User: The target is a DUF4783 domain-containing protein from Crocinitomicaceae bacterium TMED16: MKVVLFYFQFLLLGTFFSGDLPYNEIAAAFEKNDATSVISYCENPVLLVVDGTEGIYNHAQASMVLMEFFKHHPGGDFDYEFQGKEEDDDIFSAARYVTETESLSVQLSFSTELSNKIQSIQIRN

The starting design is a nanobody: DVQLQASGGGSVQAGGSLRLSCVASQNILGYYWNGWYRQVPGSQRERVALIYRSSSDLAGSVEGRFTISRDNAKNSIYLQMNNLKPEDSAVYYCRAIDFKSYWGQGTQVTVSS

Co-folded model of the target and the binder:
């Protein structure tokens, strides 16, 4: 019974994964200020435009960039304004990262042709 | 609407060189995230090289042999391919990304041993 139940739940989650992007998990990682977790949802390398830094970074470099971002912008709430649907090769989404003192625009672009991973993160005032 | 035109493919013996070109119909390549991808029939499309302004990255399998570059005045990106191997044989595609992805038509590269 537990194996069948877990298998049934995995099938539902599997369908969810095949058609859905990990929006909730990404939001949670942002709200925990967990740079390593955010970058784990990214392609390697990933494009970052963050806090005046811009470039193509491998996961180790990207994690360091995002750690510095969280040091300067701690404890924000992450709220999606738009979650893109699969349409072409890429999916776009937009969110706000809102701290006590600021509200930042976050744009995520996903690559769906190879993976359902983030190919770029752009954070702007 | 933006169009990308890839060219420069052909046949070459192993150890040879080719230079692929990709020209955009509008002056956007300097401000967008650009790349080269390749595909062998029956396989997934593979990322080969990326460029964003002064930042670039190459796939491990081509590092040290390929170079990506951009010429904003000609609205073009290039892939210089040196020391070609039979494993590099594929259809090569250029790409430009902002909110929307633009793909070039493929150009065939065939490397014989």
């Amino acid at each position: 019974m537990k194996v069948v139940l877990f298998y049934f739940q995995f099938l539902l989650l599997g369908t969810f994964f095949s058609g859905d992007l990990p929006y909730n998990e990404i939001a949670a990682a942002f709200e925990k200020n967990d740079a390593t977790s955010v970058i784990s949802y990214c392609e390697n390398p990933v494009l970052l435009v963050v806090d005046g830094t811009e470039g193509i970074y491998n996961h180790a470099q990207a994690s360091m960039v995002l750690m510095e971002f969280f040091k300067h912008h701690p404890g924000g709430d992450f709220d999606y304004e738009f979650q893109g649907k699969e349409e072409d090769d890429d999916i776009f989404s937009a969110a706000r990262y809102v701290t006590e003192t600021e509200s930042l625009s976050v744009q995520l672009s996903f690559s769906t042709e190879l993976s359902n991973k983030i190919q770029s993160i752009q954070i702007r005032n | 609407d933006v169009q990308l035109q890839a060219s420069g493919g052909g046949s070459v013996q192993a150890g040879g060189s080719l230079r692929l070109s990709c020209v955009a119909s509008q002056n956007i390549l300097g401000y967008y995230w650009n790349g080269w991808y390749r595909q062998v029939p029956g396989s997934q499309r593979e990322r080969v090289a990326l460029i964003y302004r002064s930042s670039s990255d190459l796939a491990g399998s081509v590092e040290g042999r390929f170079t990506i570059s951009r010429d904003n005045a000609k609205n073009s990106i290039y892939l210089q391919m040196n020391n070609l191997k039979p494993e590099d044989s594929a259809v090569y595609y250029c790409r430009a990304i902002d909110f929307k992805s633009y793909w070039g038509q493929g150009t065939q590269v065939t490397v014989s041993s």

How does it sit on the target?

Reply: With each chain numbered sequentially, not by an antibody scheme, binder Trp33, Leu50 and Tyr52 cover a hydrophobic strand surface made of target Leu47, Val49 and Ile56. In CDR2, Ser55 hydrogen-bonds to the target backbone and Arg53 pairs with target Glu54. CDR3 rests Phe99 on target Phe92 and Gln107, while Arg95 and Ser101 engage target Asp90 in an acidic loop. All structures and binding changes here are computed, not measured, and reflect how a model rates each predicted interface.

User: What does R53K+S55N+S56T do?

Reply: It is predicted to weaken binding. Binder Arg53 starts with a salt bridge to target Glu54, Ser55 bonds to the backbone of target Ile56, and Ser56 only grazes that residue. The mutant cannot be placed reliably, so the responsible replacement is unclear.

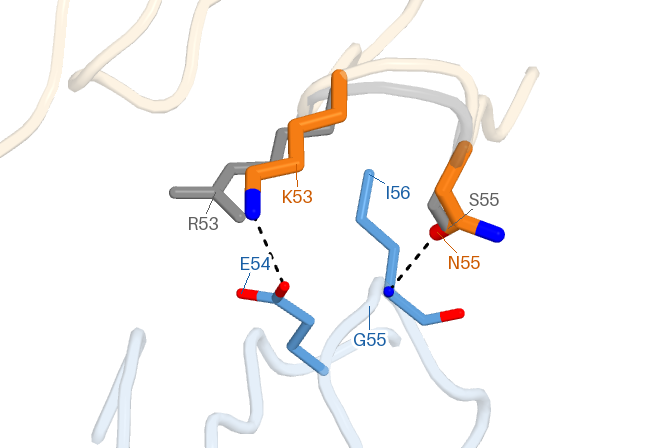
S55N and R53K are shown near target Glu54, Gly55 and Ile56, with old side chains gray, new ones orange and target residues blue. Here and below, any dashes link polar atoms that lie close in one sampled model; a bond that most other predictions lack is treated as absent in the text.

User: And S55N+L58Y?

Reply: This scores below the starting design, with an uncertain pose. Binder Leu58 has no stable contact, whereas Ser55 lies against target Gly55. Asparagine may be too large there, though the tyrosine could also contribute.

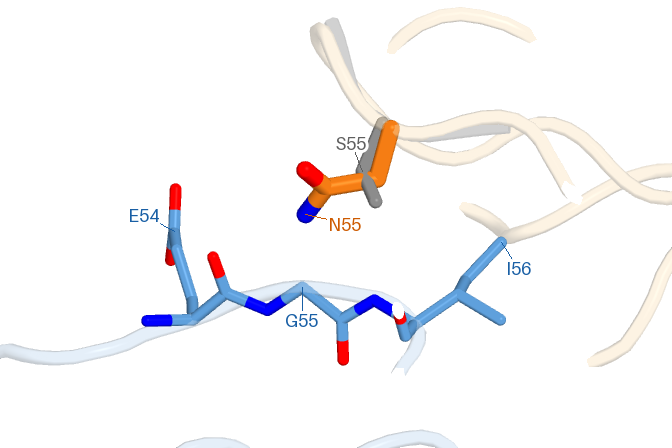
S55N is overlaid on the earlier pose beside target Glu54, Gly55 and Ile56.

User: How about Y52W+F99N?

Reply: Predicted binding is reduced, and no dependable pose emerges. Binder Tyr52 spans target Leu47, Val49, Glu54 and Ile56, where a larger indole may fit poorly. Asparagine also removes the ring lying on target Phe92.

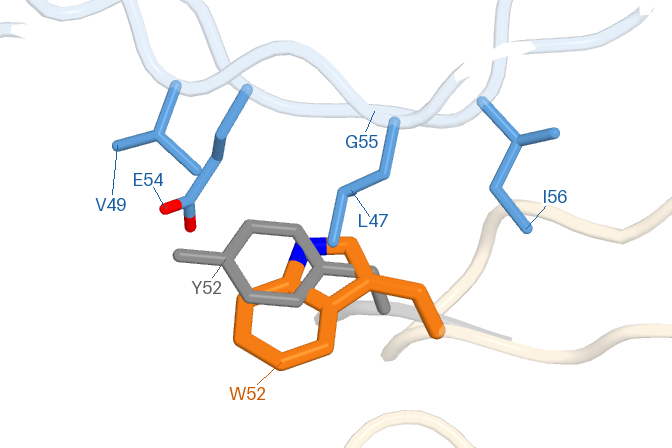
Y52W is shown among target Leu47, Val49, Glu54 and Ile56.

User: What happens with D57F+F99H?

Reply: It is predicted to strengthen binding and becomes the incumbent, the design that further replacements build on. Binder Phe57 meets target Pro45 as the aspartate does, and an aromatic face plausibly suits proline's nonpolar ring better. His99 keeps target Phe92 but gives up Gln107, and binder Trp103 loses target Asp89. Neither replacement can take sole credit.

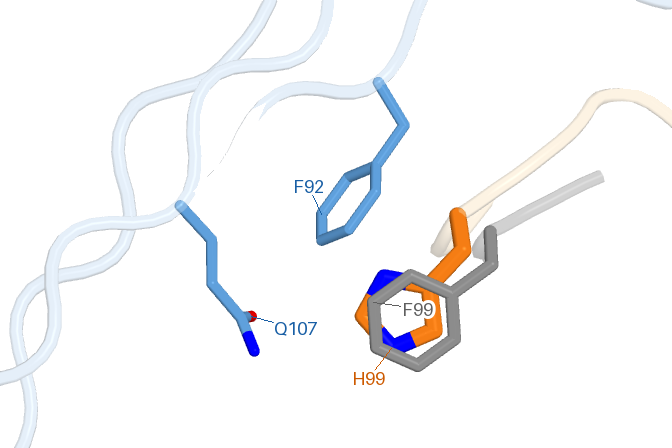
F99H is shown beside target Phe92 and Gln107.

User: What about N34T+H99G?

Reply: This is a poorer predicted binder than the incumbent, and its placement is unreliable. Binder Asn34 has no consistent target partner, but His99 leans on target Phe92. Glycine removes that ring and may loosen CDR3.

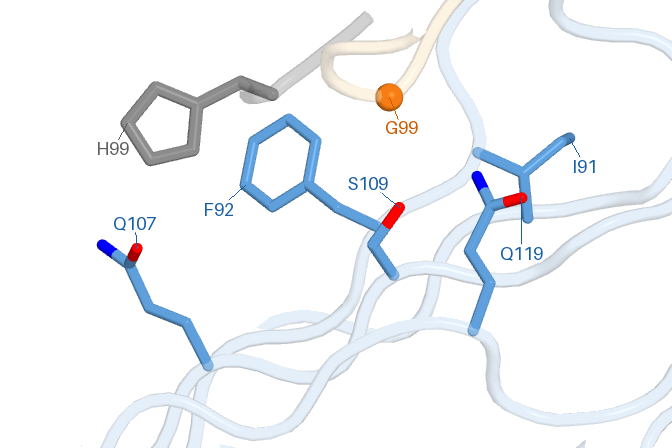
H99G is shown near target Phe92, Gln107 and Ser109.

User: And K100R alone?

Reply: Predicted binding is essentially unchanged, so Lys100 stays. Both side chains form a salt bridge with target Asp88, suggesting that either positive group serves.

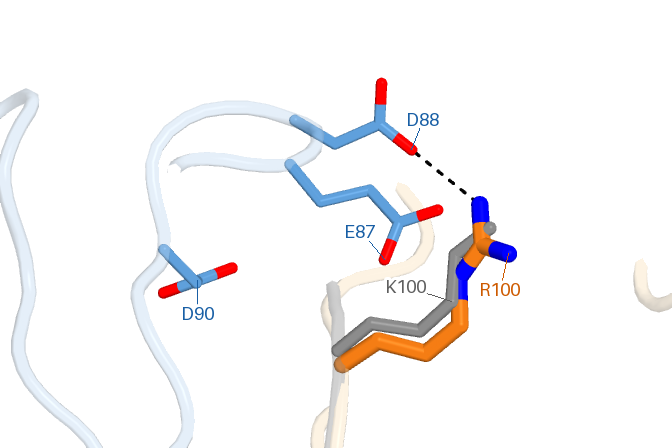
K100R is shown with target Glu87, Asp88 and Asp90.

User: What does I97A do?

Reply: It is predicted to be harmless, though it is not kept. Binder Ile97 brushes target Asp90 and Gln119, and alanine brushes only Gln119, while binder Tyr52 loses target Val49. Isoleucine's bulk apparently adds little at this polar spot.

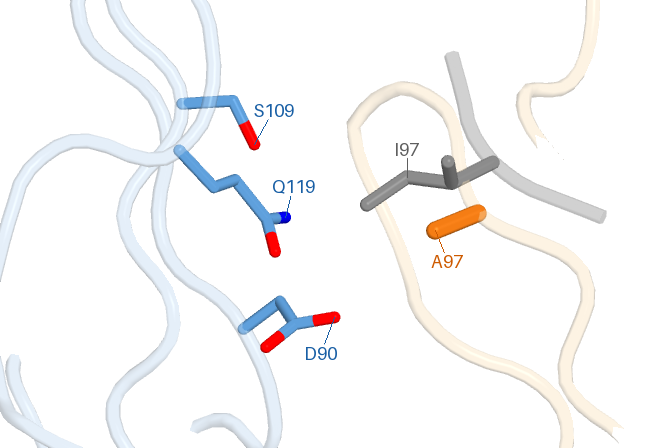
I97A is shown near target Asp90, Ser109 and Gln119.

User: How does Y52Q fare?

Reply: It scores far below the incumbent and has no trustworthy pose. The binder's tyrosine lies across target Leu47, Val49, Glu54 and Ile56, and flexible, polar glutamine probably cannot cover that largely hydrophobic surface. As a lone replacement, it ties the loss directly to this position.

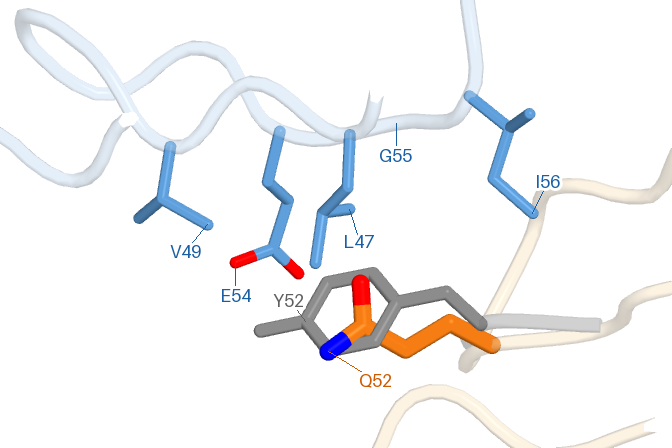
Y52Q is overlaid on the earlier pose against target Leu47, Val49, Glu54 and Ile56.

User: And I97T+H99G+K100R?

Reply: The combination is predicted to be harmful. Binder Thr97 keeps isoleucine's light contacts, but Gly99 only skims target Asp90, Phe92 and Ser109, and Arg100 lacks the bridge to target Asp88. Since K100R alone preserves that bridge, the accompanying replacements may be shifting the loop.

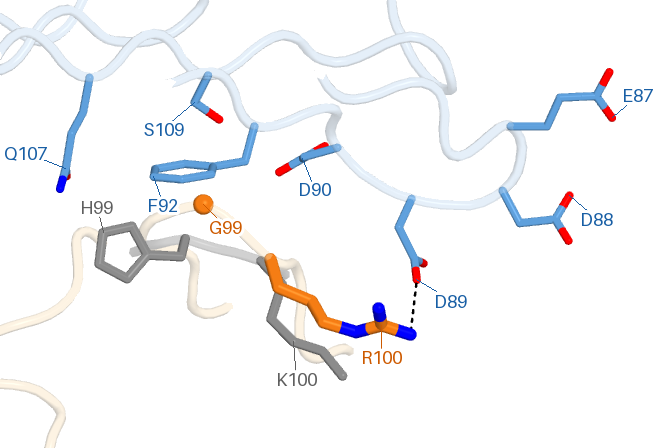
H99G and K100R are shown near target Asp88, Asp90 and Phe92.

User: What about H99G+S101A?

Reply: Predicted binding is sharply reduced, leaving the pose unresolved. The binder gives up both the ring on target Phe92 and the hydroxyl bonded to target Asp90. Removing two CDR3 contacts together may explain the size of the drop, without showing that serine itself is required.

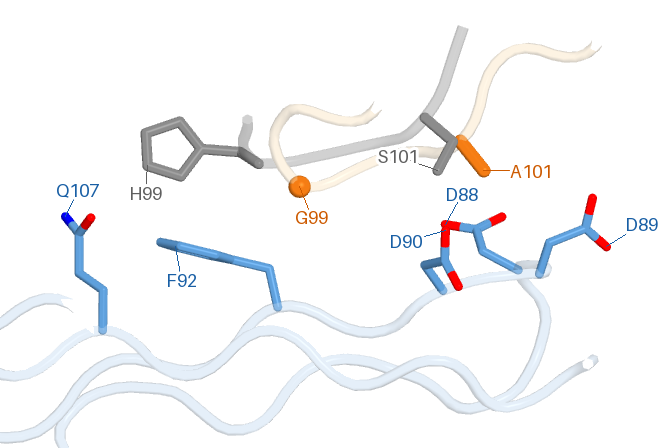
S101A and H99G are shown beside target Asp89, Asp90 and Phe92.

User: How does S55V+F57Q+I97N compare?

Reply: It is a much poorer predicted binder, with no reliable placement. Valine lacks the hydroxyl that binder Ser55 offers the backbone of target Ile56, and glutamine removes the ring on target Pro45. These seem likelier causes than replacing the lightly engaged Ile97.

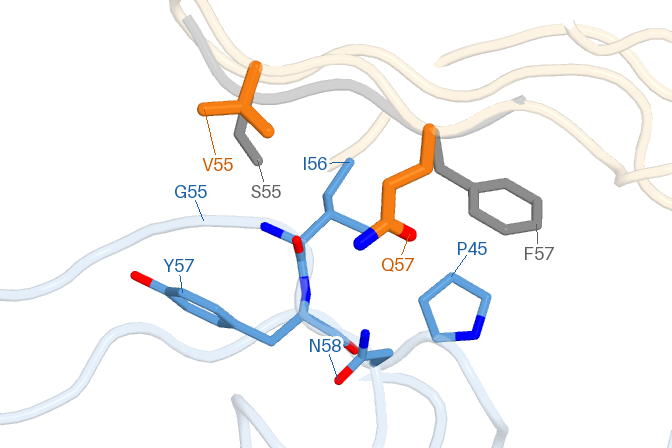
S55V and F57Q are overlaid on the earlier pose near target Pro45, Gly55 and Ile56.

User: And I51V+F57D?

Reply: This is predicted to weaken binding. Binder residue 51 still grazes target Ile56, and Asp57 still meets target Pro45. Binder Tyr52 gains a hydrogen bond to target Glu54 but loses Val49. The result fits a preference for phenylalanine over a charge beside the proline, though I51V is not excluded.

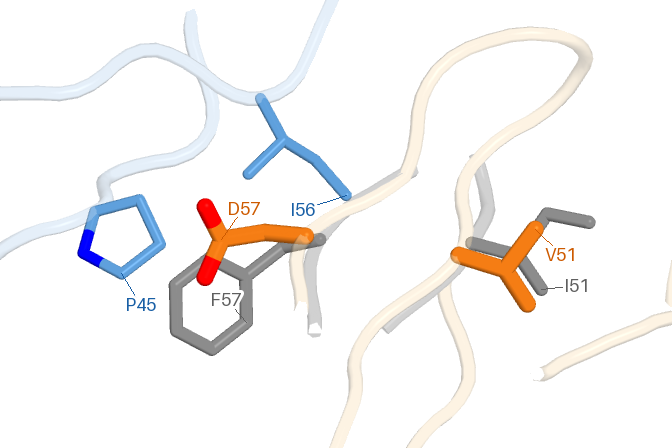
F57D and I51V are shown with target Pro45 and Ile56.

User: What does W33L+I97T+D98F do?

Reply: Predicted binding is greatly improved, and this mutant becomes the incumbent. Binder Trp33 contacts target Leu47 and Gln119 in the previous incumbent, whereas Leu33 sits on Leu47 and Ile56, perhaps a neater aliphatic match. Thr97 adds a slight touch on target Ser109, as does Phe98, which replaces an aspartate with no stable partner. Binder Arg95 gains a hydrogen bond to target Ser111. Removing a negative charge near an acidic surface may also help, but the three effects cannot be separated.

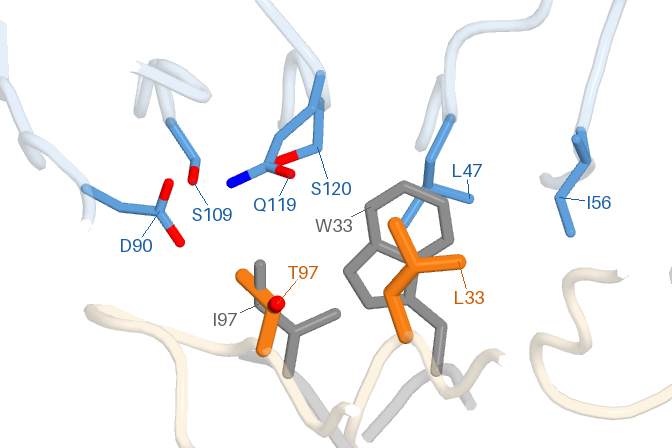
W33L and I97T are shown with target Leu47, Ile56, Ser109 and Gln119.

User: How about I51M+S55I+F57Y?

Reply: It scores below the new incumbent. Binder Met51 stays peripheral, and Tyr57 reaches target Ile56 as well as Pro45. Ile55 lies along target Glu54, Gly55 and Ile56 but lacks serine's hydrogen bond. Binder Leu33 also loses its packing, and Arg45 its salt bridge to target Glu113, so the added bulk may displace the nanobody.

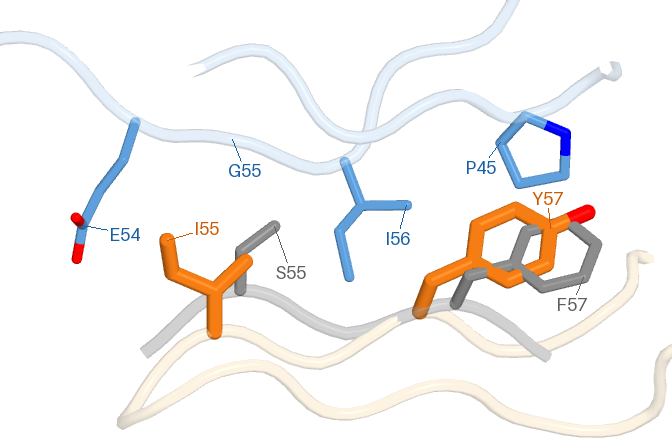
S55I and F57Y are shown against target Pro45, Glu54, Gly55 and Ile56.

User: And S55D+F57T?

Reply: The pair is predicted to be very harmful. Binder Asp55 retains a bond to the backbone of target Ile56 but no longer nestles against Gly55, and Thr57 scarcely reaches target Pro45. Salt bridges from binder Arg45 and Arg47 to target Glu113 and Glu43 disappear. Thinner packing and a new negative charge near target Glu54 are plausible causes.

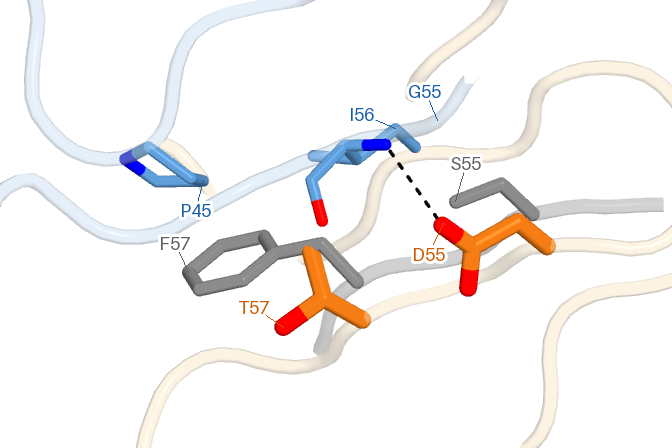
S55D and F57T are shown beside target Pro45, Gly55 and Ile56.

User: What happens with L50V+H99Y?

Reply: Predicted binding falls steeply, which the contacts do not explain. Binder Val50 still rests on target Ile56, and Tyr99 keeps target Phe92 while adding packing and a hydrogen bond with Gln107. Extra contacts need not mean a better fit.

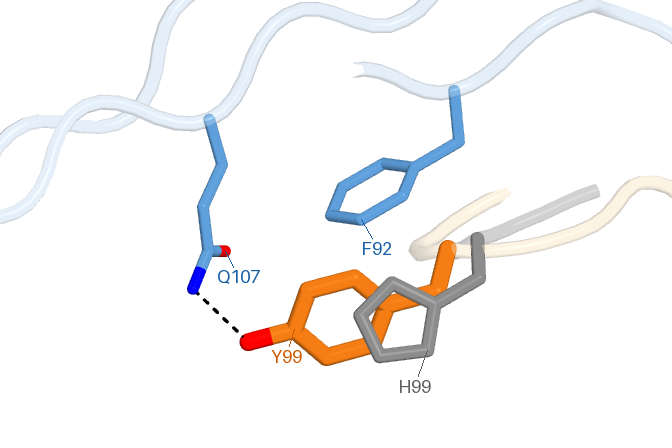
H99Y is shown with target Phe92 and Gln107.

User: What about S101T?

Reply: It is predicted to be helpful and is carried into the incumbent. Binder Ser101 bonds to target Asp90, whereas Thr101 only lightly meets target Asp89, Glu113 and Gln119. Binder Thr97 gains a hydrogen bond to target Gln119, while Arg45 loses its bridge to target Glu113. The extra methyl may act indirectly by resettling CDR3.

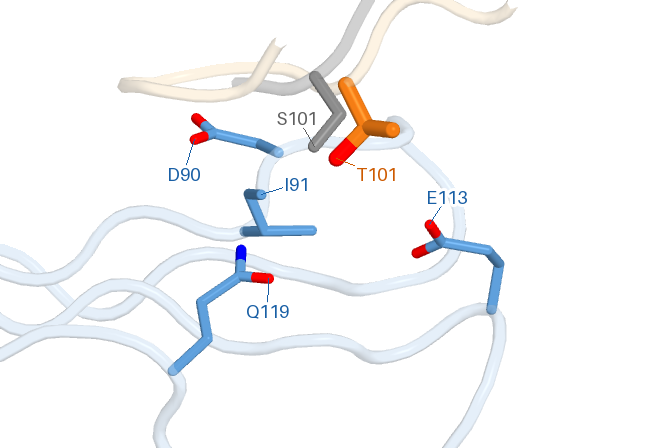
S101T is shown near target Asp90, Glu113 and Gln119.

User: How does L50F+Y52P fare?

Reply: It is predicted to weaken binding severely, and no credible pose results. Binder Leu50 and Tyr52 together cover target Leu47, Val49 and Ile56. Proline removes the aromatic surface and may distort CDR2, while phenylalanine may crowd its neighbours.

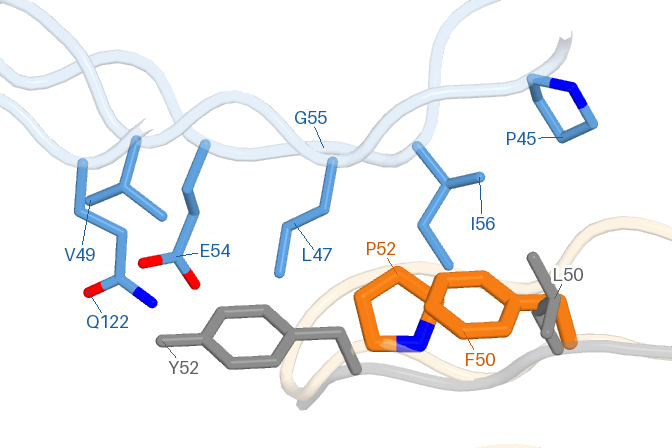
Y52P and L50F are overlaid on the earlier pose near target Leu47, Val49 and Ile56.

User: And S56L?

Reply: This mutant scores below the incumbent. Serine and leucine both make only glancing contact with target Ile56, so the contacts offer no clear reason.

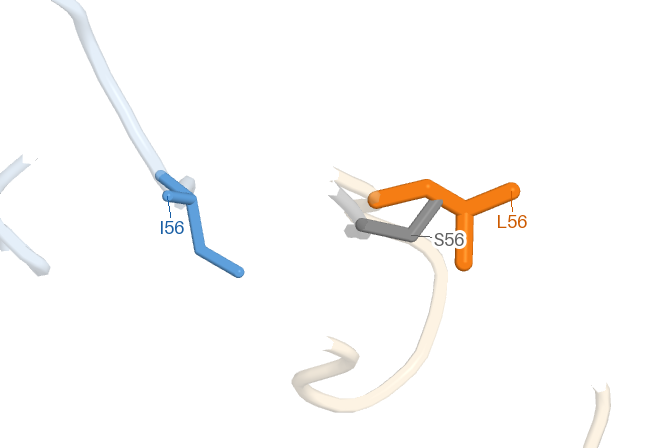
S56L is shown beside target Ile56.

User: Which design comes out best overall?

Reply: The one carrying W33L+D57F+I97T+D98F+F99H+S101T is a far better predicted binder than the start, with a confidently modelled interface. Its sequence is: DVQLQASGGGSVQAGGSLRLSCVASQNILGYYLNGWYRQVPGSQRERVALIYRSSSFLAGSVEGRFTISRDNAKNSIYLQMNNLKPEDSAVYYCRATFHKTYWGQGTQVTVSS

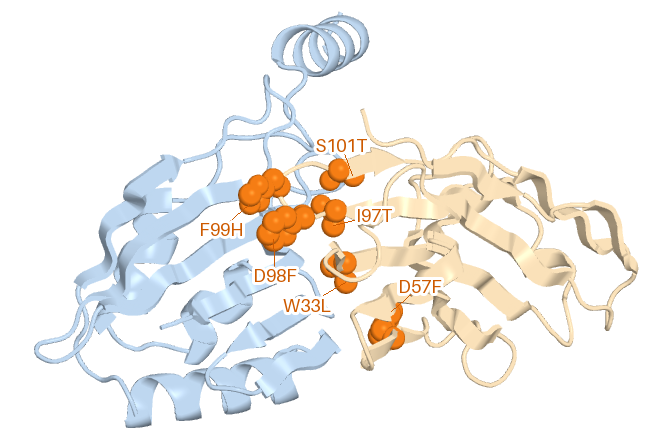
The final complex is shown with the target pale blue, the binder pale orange and side chains that differ from the start as orange spheres.

User: What does this target want from a binder?

Reply: The predictions favor close hydrophobic cover of target Leu47, Val49 and Ile56 by binder Leu33, Leu50 and Tyr52, with the clearest evidence for the tyrosine. Alongside, they favor a small hydrogen-bonding Ser55 against the target backbone, serine over leucine at binder position 56, and Phe57 on target Pro45. Binder Arg47, Arg53 and Arg95 supply positive partners for target Glu43, Glu54 and Glu113.

In CDR3, the favored arrangement has His99 on target Phe92, Thr97 bonded to target Gln119, the Phe98 backbone bonded to target Ser109, and threonine at position 101. Framework Tyr37 and Trp103 cover target Leu114.

The predictions argue against removing the binder's aromatic ring at 52, placing larger or charged residues at 55, putting nonaromatic polar residues at 57, using glycine at 99, or combining Val50 with Tyr99. Most of these preferences come from grouped replacements, so they are firmer for the combinations than for any single side chain.